The target was a methyltransferase small domain-containing protein from Candidatus Methanomethylicaceae. Its site combined the face of a helix with neighbouring strands and loops, offering a largely nonpolar surface bordered by charged side chains.

Target sequence: MRIRGLEIRVFDGVYPPSEDTFLLMDAVSGERAARGLELCSGTGAVGLSIASRVGEMVAVDLNPAAATNTLLNYRENGMTAHVVVGDLFSPLHGEFDLILMNPPYLPDGDGAPADLAWSGGASGRLIIDRFISEVGDFMSPGGRAYMLQSSLNGIHESIERAESEGLDAQVVGRRDFEFESLVVIRMIRKA

The starting design was a minibinder of 63 residues: MDKYIYRSKKSDKEISVEKEKLQKMSEEELQKFFKAVYEFTKKEGAEAIKKTEEGEEPFPIKV

Predicted structure:
């Protein structure tokens, strides 16, 4: 499929580019970085949308099908990413100037009850809270992190948790729907 | 040659691949490789390392 000038293949079992993908793309469209990181990369579409402005892009996904999908999509668009199979930050070390994350959750209301939707995550916050607790350790001085989430996951709680980790957190993108909003939260290290 | 290394957090085991080889693999080869890495990571826990030809970077100690 073709999305915003990019040729994107979507592999079976990989989350396709959707409204959350596009909101995150818009939020980061003005960014430039020497070293970038995309967690939960899926098809790689968000990282690809800015790859020409990022000197070195690292993309991580725990799903090997998604890792393959990301690598091939970068290749198809004449770009390169360092693709890593891993669980969020667990395989990584070092610092990044730009960090992107659209956390996985159940596809669009067809999933099991919330306590089955995430193994170990009762509120749908497991991945969000892990990201917030760890991201500061992987941010360079002046680095920025962008996280997509739903209002149903608790925007205020995410901001409070980020502040408690020494991050300045701000909503920088928003799209409203009938019963929820999608937001992009930008986090930076406090000086 | 630049390499990607997945090093076990529990043992001295590792999986490595040359960067150029990985970037040239077919779709089938990539699926096999990344599935092997997934199974390795699940069993061992792993850190991912990029090693360059001009010198070895010290392994960052995360602990």
């Amino acid at each position: 499929m073709r999305i915003r000038g990019l040729e994107i293949r979507v592999f079976d079992g990989v989350y396709p580019p959707s409204e959350d993908t596009f909101l995150l793309m818009d939020a980061v469209s003005g960014e430039r970085a020497a070293r970038g990181l995309e967690l939960c990369s899926g098809t790689g579409a968000v990282g690809l949308s800015i790859a020409s402005r990022v000197g070195e892009m690292v993309a991580v996904d725990l799903n090997p099908a998604a890792a393959t999908n990301t690598l091939l999509n970068y290749r198809e668009n004449g770009m390169t990413a360092h693709v890593v199979v891993g669980d969020l930050f667990s395989p990584l070390h070092g610092e990044f100037d730009l960090i992107l994350m659209n956390p996985p959750y159940l596809p669009d209301g067809d999933g099991a009850p919330a306590d089955l939707a995430w193994s170990g995550g009762a509120s749908g916050r497991l991945i969000i809270d892990r990201f917030i607790s760890e991201v500061g350790d992987f941010m360079s001085p002046g680095g920025r992190a962008y996280m997509l989430q739903s209002s149903l996951n608790g925007i205020h709680e995410s901001i409070e948790r980020a502040e408690s980790e020494g991050l300045d957190a701000q909503v920088v993108g928003r799209r409203d729907f009938e019963f929820e909003s999608l937001v992009v939260i930008r986090m930076i290290r406090k000086a | 040659m630049d390499k990607y290394i997945y090093r076990s957090k529990k043992s001295d085991k590792e999986i490595s691949v040359e960067k150029e080889k990985l970037q040239k693999m077919s779709e089938e080869e990539l699926q096999k490789f990344f599935k092997a890495v997934y199974e390795f990571t699940k069993k061992e826990g792993a850190e991912a390392i990029k090693k360059t030809e001009e010198g070895e970077e010290p392994f960052p100690i995360k602990v």

All structures and binding effects described here were computed, not measured. Each mutant was made from, and compared with, the best design so far, called the template.

At the start, the binder's second helix laid L30, F34, V37 and Y38 against the target's helix and adjacent surface, while binder E27 formed a salt bridge with target R9. Binder Y4, Y6 and A48 met the target's strand around H82, V84 and V85.

## Mutant 1: Q23F and F34L

Binder Q23 hydrogen-bonded through its backbone to target R75 and also bonded to the backbone of target A81. Binder F34 lay among target P64, A67, T68, L71, V83 and V85. Edited by Q23F and F34L, the binder was predicted to bind much less strongly.

No reliable pose emerged. Leucine may have been too small to bridge the target's helix and strand as the aromatic ring had, but the loss of the glutamine could also have contributed.

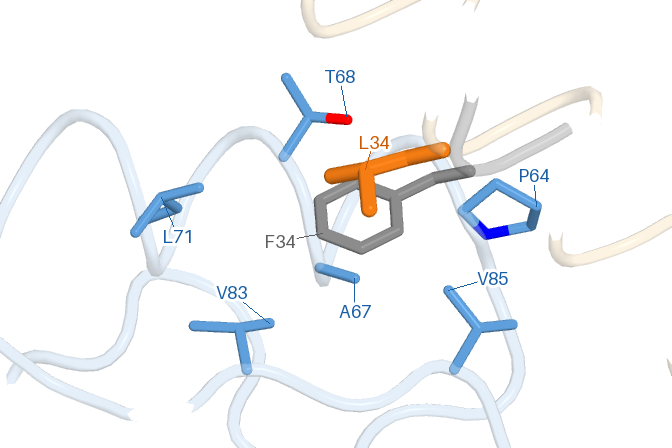
Binder edit F34L beside target P64, A67, T68, L71, V83 and V85, with the old side chain gray, the new one orange and target residues blue. Throughout, dashed lines are the polar contacts of just the one model drawn; the discussion ignores those that don't recur across predictions.

## Mutant 2: Y6V

Binder Y6, on the first strand, rested on target V84 and hydrogen-bonded to the backbone of target V85. Predicted engagement of the target by the Y6V variant waned.

Valine made no lasting contact. New contacts from binder L22 to target R75 and binder Y38 to target V85 did not compensate. The site probably needed a side chain with more reach and a polar group.

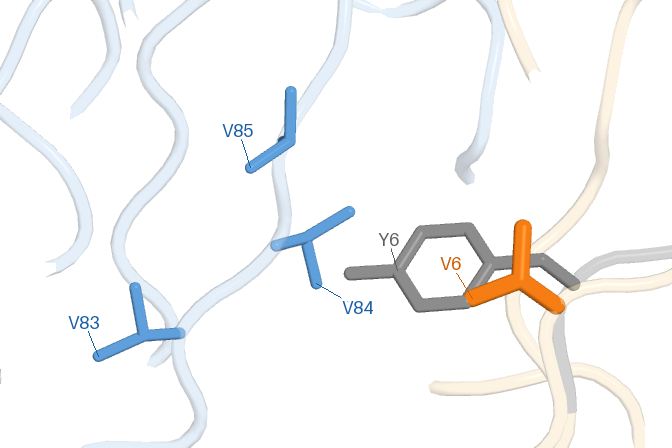
Binder edit Y6V beside target V83, V84 and V85.

## Mutant 3: M25Q

Binder M25, in the loop between the helices, hydrogen-bonded to target R75 through its backbone. With M25Q, predicted binding was essentially untouched.

Glutamine kept the bond, presumably because a main-chain contact could tolerate another flexible side chain of similar size. The template stayed as it was.

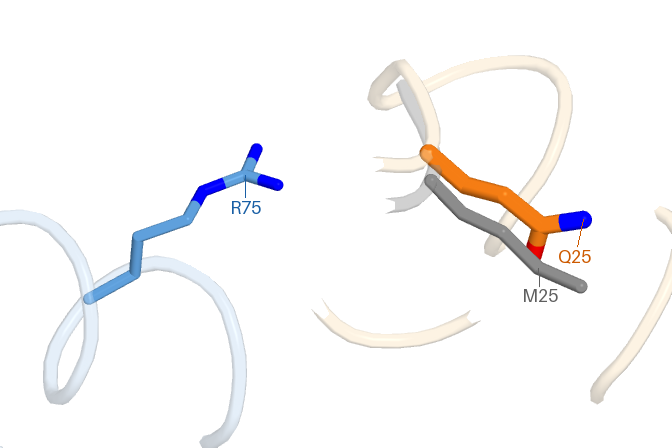
Binder edit M25Q beside target R75.

## Mutant 4: Y6F, K9R, K24R and L30I

Besides the contacts of Y6, this mutant involved binder K9, bonded to the backbone of target S90; binder K24, grazing target R75; and binder L30, seated on target T68, L71 and L72. After Y6F, K9R, K24R and L30I, the computed affinity was far lower.

The complex could not be modelled with confidence. Each edit looked conservative, yet phenylalanine lacks tyrosine's hydroxyl, and isoleucine branches closer to the backbone than leucine. Either might have spoiled a close fit, although no single edit could be blamed.

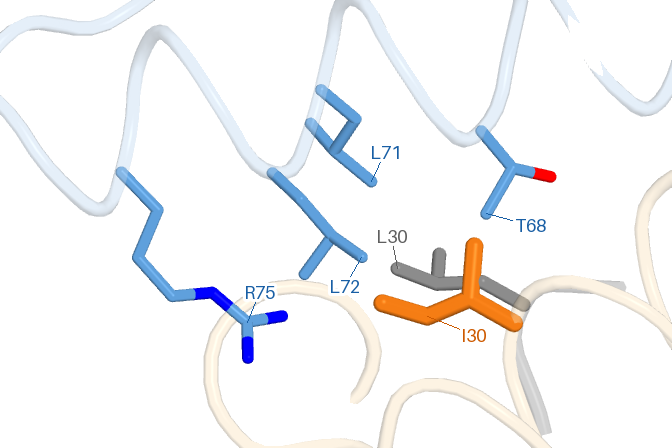
Binder edit L30I beside target T68, L71, L72 and R75.

## Mutant 5: K35Y and K62W

Binder K35, on the second helix, only brushed target P64, and binder K62, near the C terminus, had no regular partner. Edited by K35Y and K62W, the binder was expected to bind about as strongly.

The tyrosine still only brushed P64, while the tryptophan skimmed target R35, H93 and G94. Large rings apparently added little without a snug surface to lie on, and neither was kept.

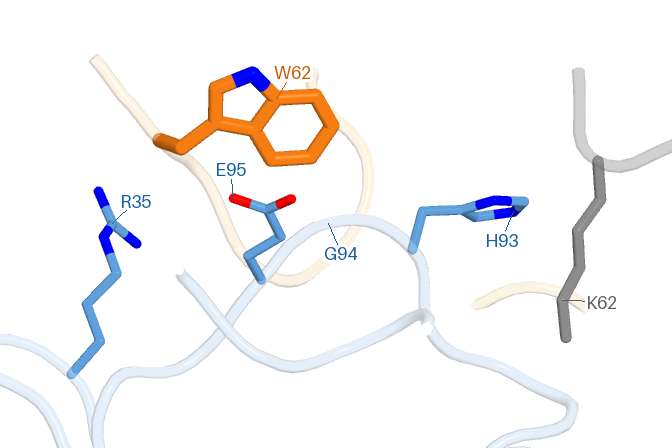
Binder edit K62W beside target R35, H93, G94 and E95, with the old binder laid onto the new pose.

## Mutant 6: Q31L and P58F

Binder Q31, on the second helix, lay against target T68, while binder P58, in the last strand, made no consistent contact. Modelled engagement by the Q31L and P58F variant intensified, and it became the template.

Leucine settled on target P64 and A65, and binder K35 now also packed against P64. The phenylalanine lightly touched target H93. Covering a nonpolar patch with leucine was a plausible source of the gain, though the edits were not tested separately.

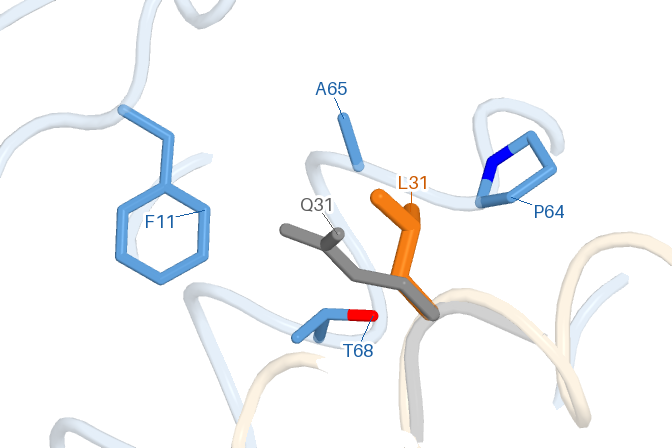
Binder edit Q31L beside target F11, P64, A65 and T68.

## Mutant 7: K42E

Binder K42, late in the second helix, had no persistent contact with the target. With K42E, predicted binding was improved, and the edit was carried forward.

Glutamate only grazed target L62. Farther away, binder F59 gained a backbone-to-backbone hydrogen bond with target H93, and binder P60 gained packing on target G94 and E95, while binder K50 lost its salt bridge to target E56. The charge reversal may have acted indirectly, by changing how the binder's tail settled.

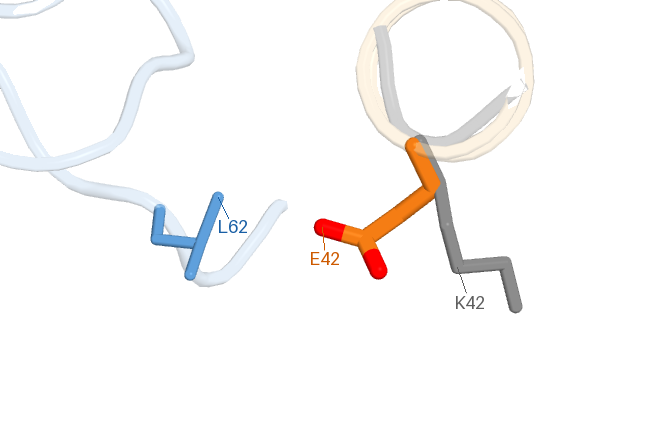
Binder edit K42E beside target L62.

## Mutant 8: Y6V and P60A

Binder Y6 still met target V84 and V85, and binder P60 lay against target R35, G94, E95 and F96. After Y6V and P60A, the predicted affinity was lower.

Valine again lost contact. Alanine kept most of the proline's packing and made backbone hydrogen bonds to target R35 and H93, while binder F59 lost its bond to H93. Since Y6V had been unfavorable alone, it could have accounted for the decline, leaving the effect of P60A uncertain.

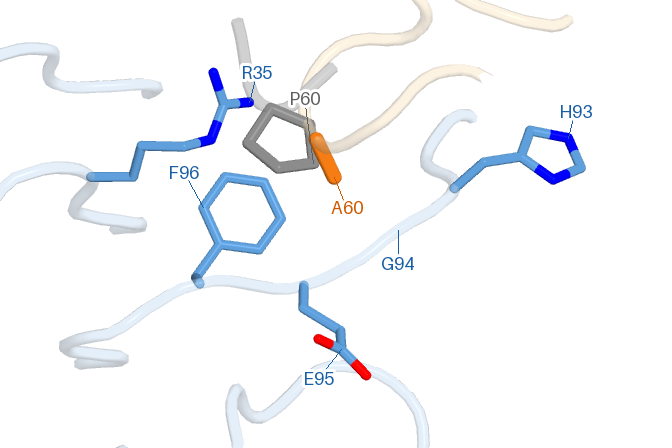
Binder edit P60A beside target R35, H93, G94, E95 and F96.

## Mutant 9: Y6H and L31T

Binder Y6 held target V84 and V85, and binder L31 covered target P64 and A65. Edited by Y6H and L31T, the binder was predicted to bind less strongly.

Histidine reproduced both the packing and the hydrogen bond of tyrosine, although binder Y4 lost its bond to target H82. Threonine left P64 and A65 and merely brushed target T68. Uncovering that nonpolar patch was a likely cost, but histidine could not be cleared.

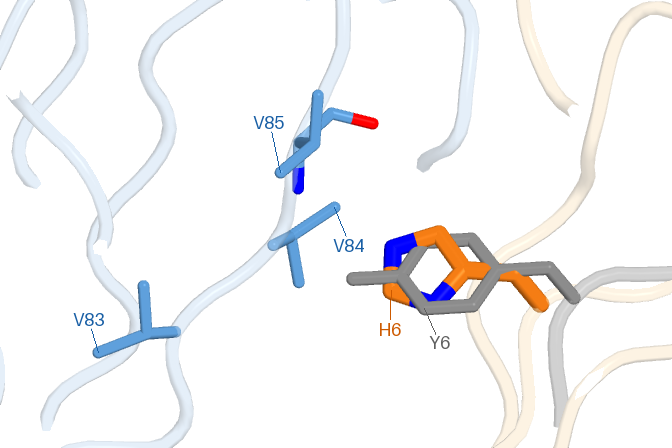
Binder edit Y6H beside target V83, V84 and V85.

## Mutant 10: K35L

In this template, binder K35 packed against target P64. Computed engagement by the K35L variant waned.

Leucine made only glancing contact with P64, and binder F59 lost its packing on target V58. As with tyrosine earlier, a more hydrophobic residue brought no closer fit. This position at the rim may have suited a flexible chain with a charged tip in water.

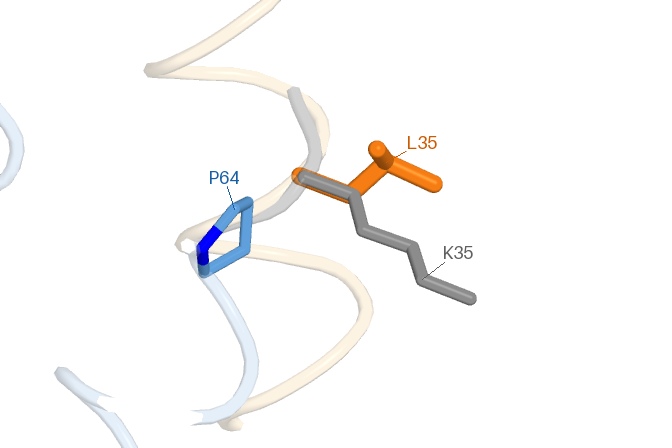
Binder edit K35L beside target P64.

## Mutant 11: K19P and F59S

Binder K19, in the first helix, lightly touched target H82. Binder F59 packed on target V58, H82 and V84 and bonded to the backbone of target H93. With K19P and F59S, modelled binding was compromised.

Proline made no steady contact, serine touched only H93, and the neighbouring binder residues F58 and P60 lost some packing. Removing the ring may have loosened the tail, while proline, lacking an amide hydrogen, may have disturbed the helix.

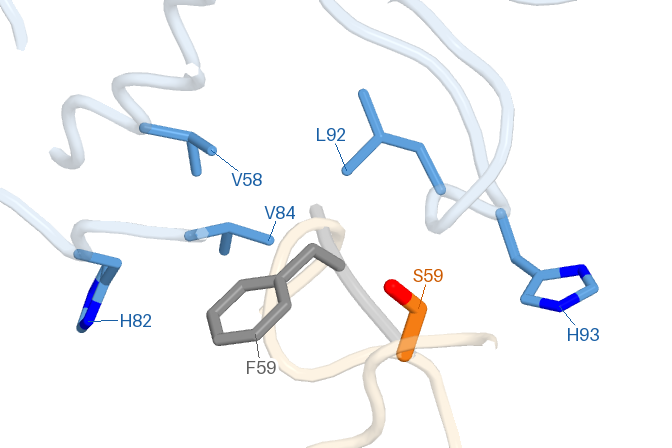
Binder edit F59S beside target V58, H82, V84, L92 and H93.

## Mutant 12: Q23E

Binder Q23, in the first helix, hydrogen-bonded through its backbone to target R75. After Q23E, the expected affinity was lower.

The backbone bond survived, and binder I61 gained one to target R35, but glutamate formed no salt bridge with R75. The contacts did not explain the decline. An opposite charge nearby was evidently not enough to make the edit useful.

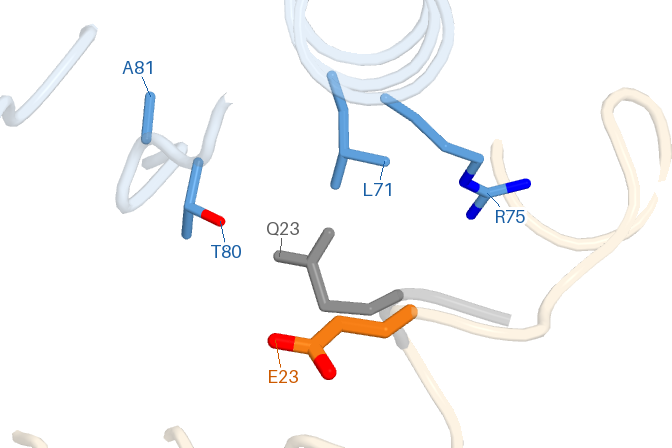
Binder edit Q23E beside target L71, R75, T80 and A81.

## Mutant 13: T41V and K50Y

Binder T41, on the second helix, grazed target V85, and binder K50, on the third strand, no longer had a steady partner. Edited by T41V and K50Y, the binder was predicted to bind more strongly, and both edits entered the template.

Valine still only grazed V85, and tyrosine stayed clear of the target. The tail shifted, however: binder F59 exchanged target V58 and H82 for packing on H93, and binder P60 moved onto target V58 and L92. The benefit may have come from this rearrangement, with neither edit separately accountable.

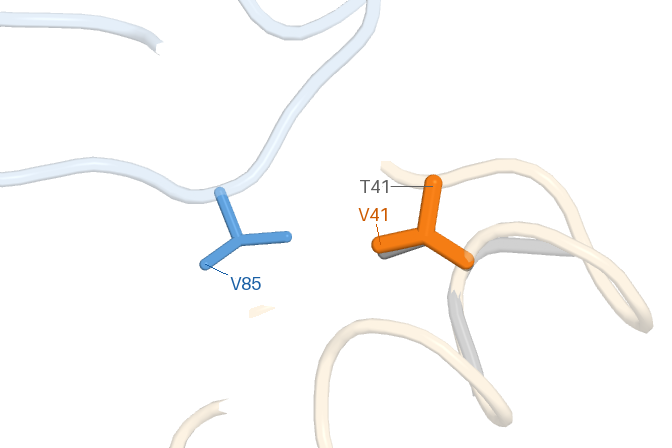
Binder edit T41V beside target V85.

## Mutant 14: M25F and L30F

Binder M25 made its backbone bond to target R75, and binder L30 sat on target T68, L71 and L72. Predicted engagement by the M25F and L30F variant waned sharply.

F25 preserved the bond. F30 kept the leucine's partners and also reached R75, but binder L22 lost its packing on target L71. The added bulk may have crowded the target's helix. Both mutants that altered L30 fared very poorly, suggesting a strict shape requirement, although both carried other edits.

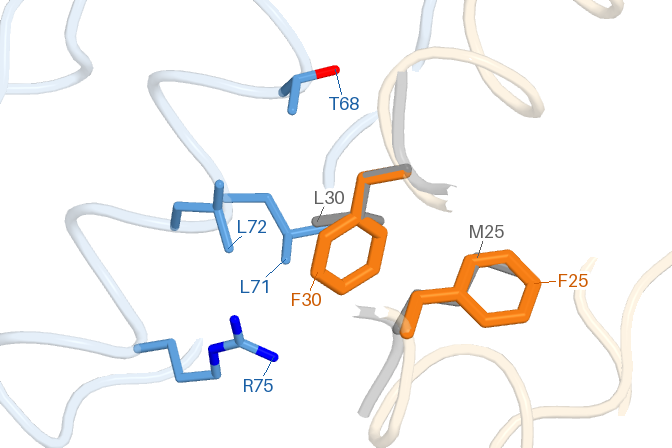
Binder edits L30F and M25F beside target T68, L71, L72 and R75.

## Mutant 15: P60R

Binder P60 now rested on target V58 and L92. With P60R, computed binding was compromised.

Arginine abandoned those residues to pack on target H93 and bond to its backbone. Binder F59 returned to target V58, H82 and V84, and binder I61 lost target E56 and V58. The compact, rigid proline had probably helped to position the tail along this nonpolar surface.

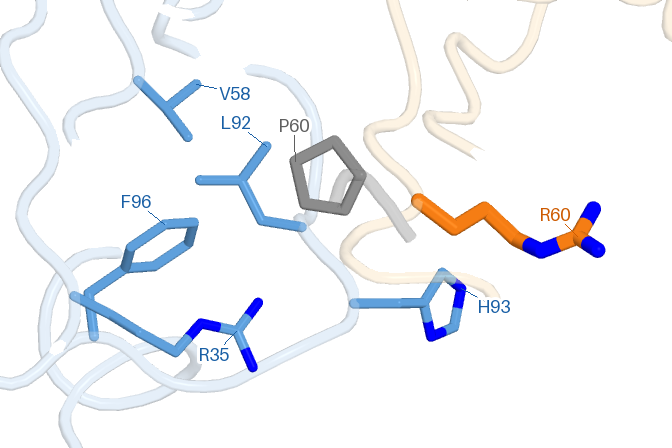
Binder edit P60R beside target R35, V58, L92, H93 and F96.

## Mutant 16: K35E, A36E, Y50L and K51Q

Binder K35 packed on target P64, whereas binder A36, on the same helix, and Y50 and K51, on the third strand, had no stable contacts. After K35E, A36E, Y50L and K51Q, the predicted affinity was higher, and all were retained.

Glutamate at position 35 kept the packing on P64, consistent with a preference for a flexible, charged residue of either sign. L50 brushed target H82, while E36 and Q51 made no steady contact. The binder's more negative charge might have helped, but the contacts offered no clear explanation.

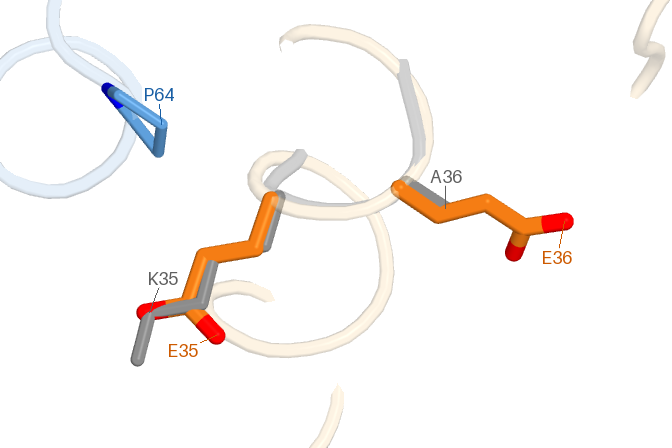
Binder edits K35E and A36E beside target P64.

## What the target favored

Mutant 16 was the best design overall, with a confidently modelled interface and far stronger predicted binding than the start. It carried Q31L, K35E, A36E, T41V, K42E, K50L, K51Q and P58F.

Final sequence: MDKYIYRSKKSDKEISVEKEKLQKMSEEELLKFFEEVYEFVEKEGAEAILQTEEGEEFFPIKV

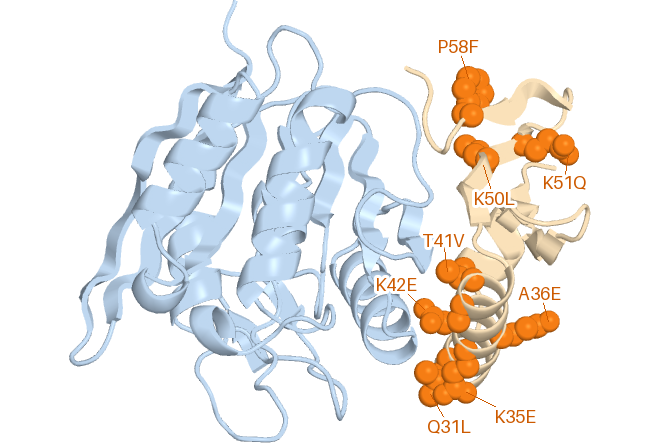
The final complex, with the target pale blue, the binder pale orange and side chains that differ from the start shown as orange spheres.

The predictions favored a closely fitted nonpolar face on the binder's second helix: L30 on target T68, L71 and L72, L31 on target P64 and A65, and aromatic F34 between the target's helix and strand. The evidence for these positions came from combined edits. Binder V37 and Y38 extended that face, and the salt bridge from binder E27 to target R9 bordered it, though none of these was varied.

Along the target's strand, the models favored binder Y6, offering a ring for target V84 and a hydrogen bond for target V85. In the tail they favored binder F59 at target H93, P60 on target V58 and L92, and I61 packed alongside. At the rim, they preferred neutral glutamine at binder position 23, a flexible charged residue at 35 and glutamate at 42.

The predictions argued against shortening binder Y6, or placing glutamate at 23, leucine at 35 or arginine at 60. They also urged caution in reshaping binder L30 or F34, since every mutant that did so suffered a large predicted loss.